Student: The target is a DUF5063 domain-containing protein from Porphyromonadaceae, possibly just one domain of it.

Target sequence: MKETNAGSVYSPELIEFATVGVKFCALVEQAAAHRTTDFIDKASKVLPLLYLKTALLPPYEYSEEVDFVEEYITEESYEQVRSAVESLLGSYDSFLDARHSDMQYSDTPVGASIGECLADVYQQVGNLLGVVRQSNDRAIPQAIGRCLTYFGEYWGNRLLAAAGALHELRYSEVYRTWEEEERAED

Starting minibinder: ELTLEEEIEEIDELDEEIDEITGDTEESREKLTELFFRALRFLGTKFLALFIHRFLKKVKKKNIKFFGFDLAEILDELFDDDDFEELEN

Tutor: All the structures and binding effects we discuss come from computation, not measurement.

Student: What happens in the first trial, with aspartate in place of the binder's Ile52?

Tutor: It is predicted to bind worse than the reference, meaning the best design so far, here the starting one. Ile52, in the binder's third helix, packs against the target's Thr19 and Val22. With aspartate, the binder has no reliable modelled position, so its new contacts are unknown. A charge is probably costly against these uncharged side chains, which offer little to make up for the water it must shed. Ile52 stays.

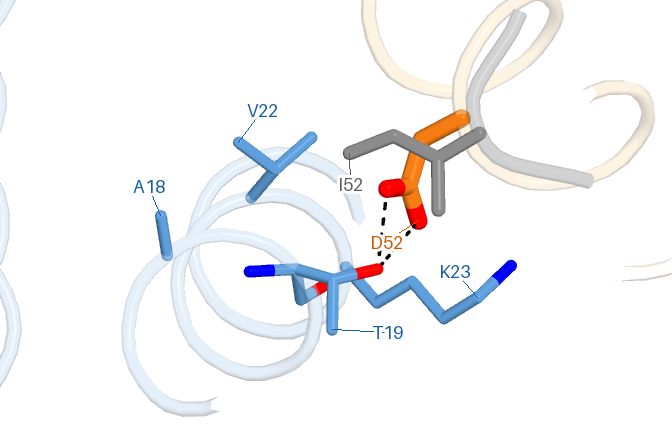
Aspartate in place of Ile52 near the target's Thr19 and Val22, with the old side chain in gray, the new one in orange and target residues in blue. Throughout, dashed lines are the polar contacts of just the one model drawn; only those that persist from model to model count as bonds in the text.

Student: What about tyrosine in place of both Leu43 and Leu71 on the binder?

Tutor: The pair underperforms in silico and is dropped. Leu43, in a loop, hydrogen-bonds through its backbone to the target's Arg133, while Leu71, in the fourth helix, rests on the target's Glu16, Leu49 and Lys53. The variant cannot be placed with confidence. The larger rings may fit poorly, but either could be responsible.

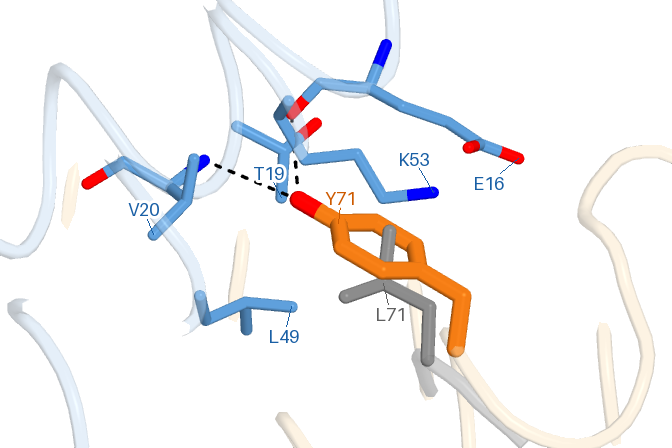
Tyrosine in place of Leu71, with the target's Glu16, Thr19, Val20, Leu49 and Lys53.

Student: And leucine in place of the binder's Arg41, together with aspartate in place of Leu78?

Tutor: That ranks worse, so the reference is unchanged. Arg41, in the second helix, only grazes the target's Arg133 and Ser135. Leu78, in the fourth, packs against the target's Lys45. Again, no dependable complex emerges. Aspartate might seem a natural partner for lysine, but lysine also has a long hydrocarbon stem that leucine can cover. Losing that packing is one possible cause, though the two replacements cannot be separated.

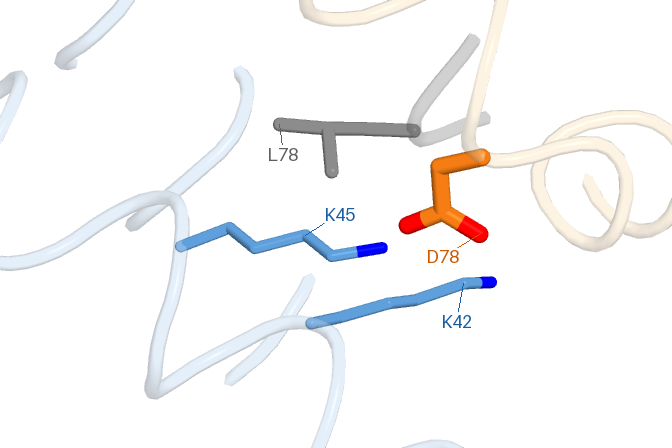
Aspartate in place of Leu78, beside the target's Lys42 and Lys45.

Student: How does tyrosine in place of the binder's Leu40 fare?

Tutor: It is predicted to diminish binding sharply, and is discarded. Leu40, in the second helix, packs against the target's Val132 and Arg133, and its backbone hydrogen-bonds to that arginine. With tyrosine, how the binder sits becomes uncertain. I would infer that the site has too little room for a long, rigid ring.

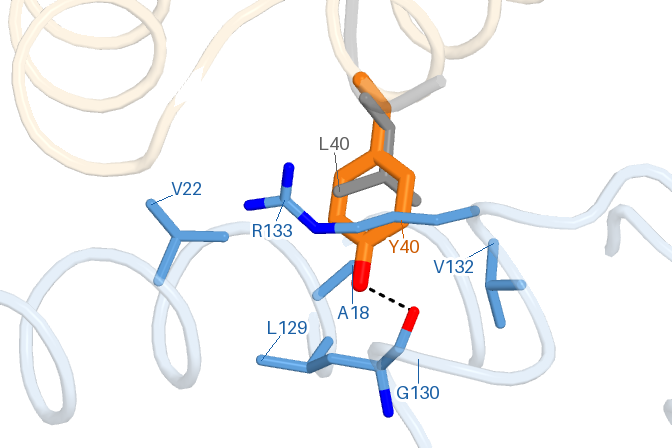
Tyrosine in place of Leu40, with target residues including Ala18, Val22, Val132 and Arg133.

Student: Suppose the binder gets leucine in place of Phe55 and methionine in place of Leu75.

Tutor: This design outperforms the reference in silico and becomes the new one. Position 55, in the third helix, has no consistent target contact before or after. In the fourth helix, Leu75 lay against the target's Leu49, whereas Met75 lies against its Val20 and Lys23. The binder's Phe84 also gains packing on Lys23, while its Phe67 loses contact with the target's Glu16. Flexible, nonpolar methionine may suit the valine and the lysine stem, but Leu55 could also contribute through the binder's own fold.

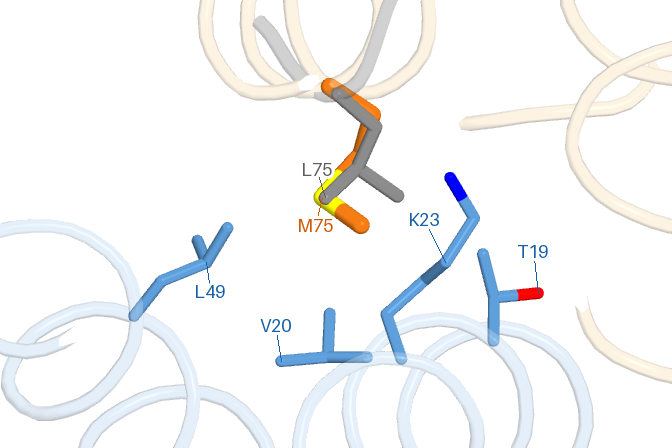
Methionine in place of Leu75, with the target's Thr19, Val20, Lys23 and Leu49.

Student: What does isoleucine in place of the binder's Leu78 do?

Tutor: It is predicted to boost binding, and joins the reference. Leucine packed on the target's Lys45, and isoleucine keeps that contact while also reaching Lys42. Elsewhere, the binder's His53 gains a hydrogen bond to the target's Lys23, and its Phe79 packs on the target's Val46. Isoleucine is as nonpolar as leucine but branches closer to the backbone, a shape that seems to fit these lysine stems better.

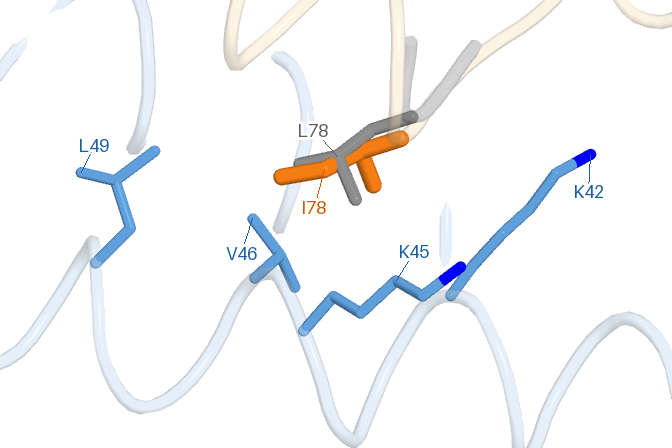
Isoleucine in place of Leu78, with the target's Lys42, Lys45, Val46 and Leu49.

Student: What about leucine in place of the binder's Gly44?

Tutor: The design ranks worse, and glycine stays. This position, in the loop before the third helix, only brushes the target's Arg133 with either residue. Further along, the binder's Lys46 loses its packing on the target's Gln30, and its Ile52 loses the target's Lys23. Glycine allows backbone angles that leucine resists, so the replacement may strain the loop and shift the helix.

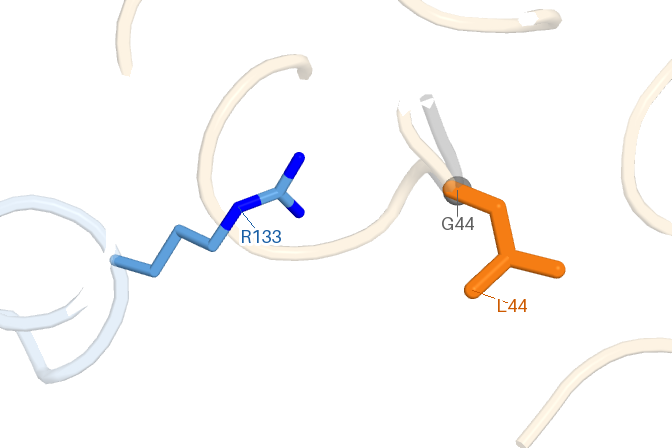
Leucine in place of Gly44, near the target's Arg133.

Student: And asparagine in place of the binder's Leu71, with tyrosine in place of Phe79?

Tutor: Together they are predicted to bind far worse, so neither is kept. In the reference, Leu71 packs on the target's Glu16, Thr19 and Leu49, but Asn71 merely skims that surface. Tyr79, in a loop, keeps phenylalanine's contacts with the target's Lys23, Lys42 and Val46. The binder's His53 loses its hydrogen bond to Lys23, and its Leu56 and Phe67 come off Thr19, although its Phe36 gains contact there. The small, polar asparagine is the likelier cause, but this trial does not isolate it.

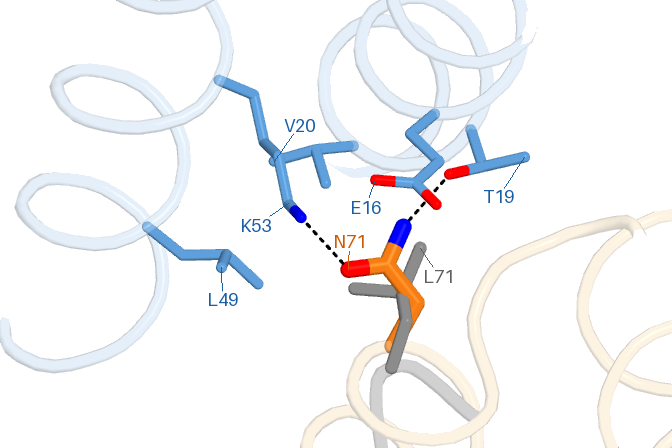
Asparagine in place of Leu71, with the target's Glu16, Thr19, Val20, Leu49 and Lys53.

Student: How about histidine in place of the binder's Thr45?

Tutor: It underperforms by a wide margin in silico and is set aside. Thr45, at the start of the third helix, sits against the target's Cys25, Ala26 and Glu29. Histidine keeps Cys25 and Glu29, even hydrogen-bonding to the glutamate, but loses Ala26. Those contacts do not fully explain so large a drop. Perhaps the rigid, polar ring fits awkwardly here; a new hydrogen bond need not mean a better design.

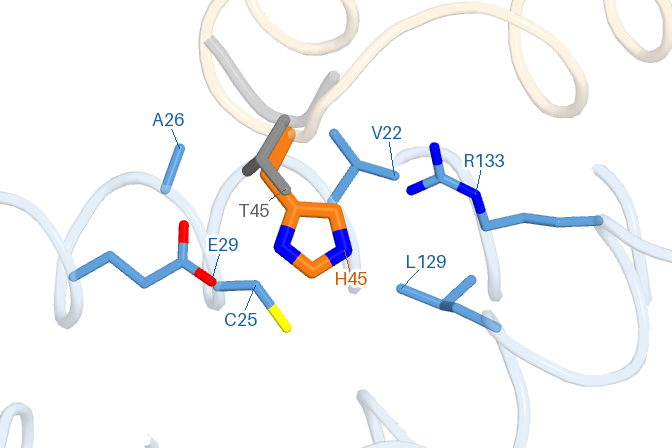
Histidine in place of Thr45, with target residues including Cys25, Ala26 and Glu29.

Student: What comes of valine in place of the binder's Leu40 and glutamate in place of Asp76?

Tutor: The combination ranks better and becomes the reference. Val40 preserves leucine's packing on the target's Val132 and Arg133, along with the backbone hydrogen bond, and the binder's Arg41 gains its own backbone hydrogen bond to Arg133. A smaller side chain may let the helix settle closer, which would fit tyrosine's poor showing. Position 76 has no lasting target contact with either residue, but glutamate generally favors helices more than aspartate does and could steady the fourth helix. The credit cannot be divided.

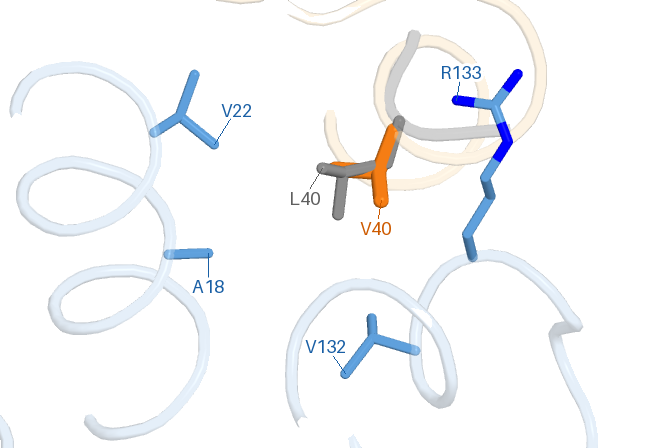
Valine in place of Leu40, with the target's Ala18, Val22, Val132 and Arg133.

Student: And isoleucine in place of the binder's Ala72?

Tutor: That is predicted to bind better, and is carried forward. Neither residue at this fourth-helix position touches the target consistently. Meanwhile, the binder's Leu56 loses packing on the target's Thr19, and its Phe79 loses the target's Lys42. The contacts therefore do not explain the gain. Better packing within the binder is possible, but only a guess.

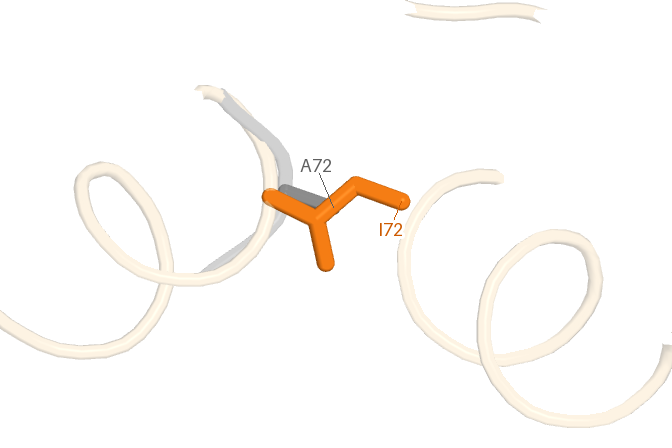
Isoleucine in place of Ala72, with no target residue close enough to be drawn.

Student: What happens with proline in place of the binder's Phe36?

Tutor: It ranks far worse, and Phe36 remains. The phenylalanine extends from the second helix onto the target's Ile15 and Ala18, a nonpolar patch well suited to its ring. The proline variant has no trustworthy modelled position. Proline removes the ring and lacks the backbone amide hydrogen a helix needs, so both packing and fold may suffer.

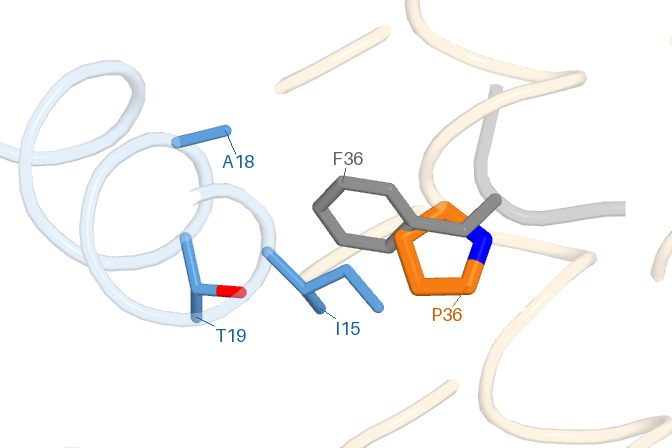
Proline in place of Phe36, with the target's Ile15, Ala18 and Thr19.

Student: What about glutamine in place of the binder's Ile52, plus glutamate in place of His53?

Tutor: These are predicted to diminish binding greatly, and both are dropped. Ile52 packs on the target's Thr19, Val22 and Lys23, and glutamine keeps the threonine and valine but loses the lysine. His53 by now hardly reaches Lys23, whereas Glu53 forms a salt bridge with it. The binder's Arg41, Ala49 and Phe67 gain packing on the target's Ser135, Lys23 and Ile15, respectively, while its Met75 loses Thr19. None of the gains rescues the design. Taken with the aspartate trial, this suggests that polarity at position 52 is costly, though Glu53 may share the blame.

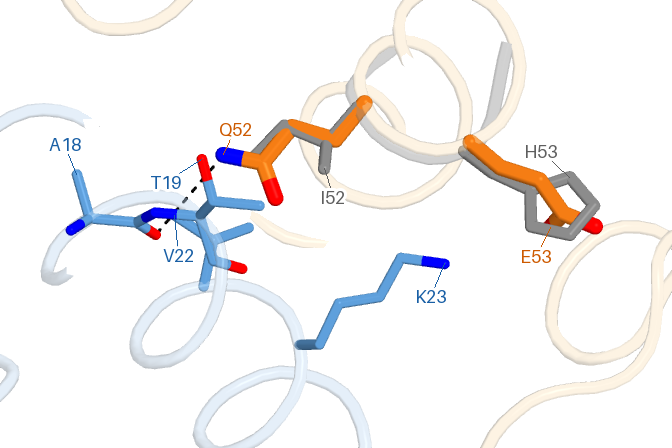
Glutamine in place of Ile52 and glutamate in place of His53, with the target's Ala18, Thr19, Val22 and Lys23.

Student: And histidine in place of the binder's Leu56?

Tutor: It underperforms in silico, so leucine stays. Either residue at this third-helix position makes only glancing contact with the target's Thr19. The binder's Met75 loses Thr19, while its Ala49, Phe67 and Phe79 gain the target's Lys23, Ile15 and Lys42, respectively. These mixed shifts give no clear explanation, though a polar ring might disturb the binder's own packing.

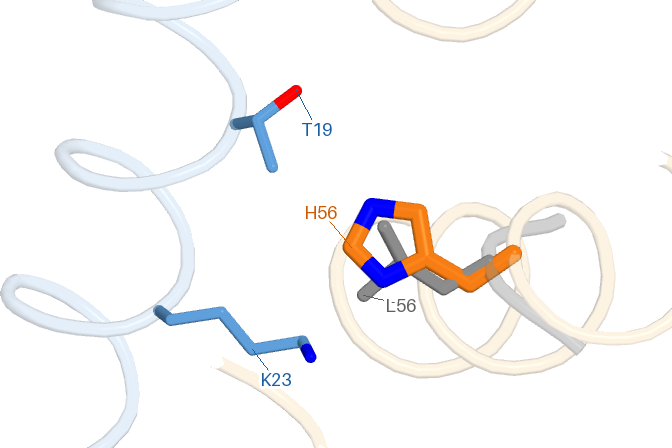
Histidine in place of Leu56, near the target's Thr19 and Lys23.

Student: How does the binder fare with methionine in place of Thr45 and valine in place of Ile52?

Tutor: It ranks about the same, and the reference stands. Met45 keeps the target's Cys25 and Glu29 and trades Ala26 for Val22. Val52 packs on the target's Thr19, Val22 and Lys23, just as isoleucine does, consistent with a preference for nonpolar residues there. Since methionine also loses Ala26, that loss alone is unlikely to explain histidine's result; flexibility may matter more. The two replacements could also be offsetting each other.

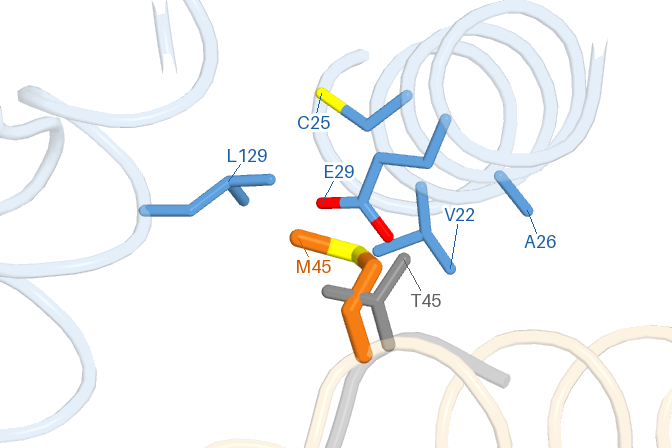
Methionine in place of Thr45, with target residues including Val22, Cys25, Ala26 and Glu29.

Student: Which design is best overall?

Tutor: The reference we have held since Ile72 came in. It carries Val40, Leu55, Ile72, Met75, Glu76 and Ile78, ranks far better than the start, and has a confidently predicted interface.

Final sequence: ELTLEEEIEEIDELDEEIDEITGDTEESREKLTELFFRAVRFLGTKFLALFIHRLLKKVKKKNIKFFGFDLIEIMEEIFDDDDFEELEN

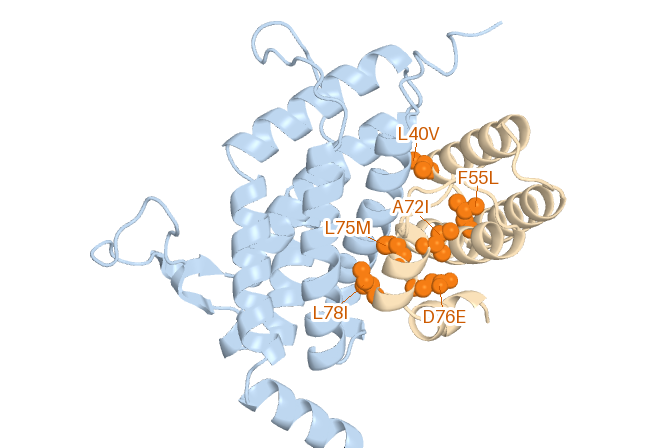
The final complex, with the target in pale blue, the binder in pale orange and the side chains that differ from the start as orange spheres.

Student: So what does this target want from a binder?

Tutor: The predictions favor well-fitted nonpolar side chains along the target helix that carries Ile15, Ala18, Thr19, Val22 and Lys23. The binder supplies Phe36 and the untested Phe37 around Ile15, and a branched, nonpolar residue at position 52 over Thr19 and Val22. Its Leu71 covers the target's Glu16 and Leu49, Met75 reaches Val20 and Lys23, and Ile78 lies against Lys42, Lys45 and Val46.

Near the target's Arg133, they favor a compact aliphatic residue at binder position 40 and glycine at 44, with the backbone of binder residues 40, 41 and 43 providing hydrogen bonds. Threonine suits position 45, and methionine appears tolerable, at least alongside Val52.

They disfavor proline at binder position 36, tyrosine at 40, leucine at 44, histidine at 45 or 56, and aspartate at 52. Paired replacements also caution against glutamine at 52, tyrosine or asparagine at 71, and aspartate at 78. On this surface, preserving close nonpolar packing appears to count for more than adding a side-chain hydrogen bond or salt bridge.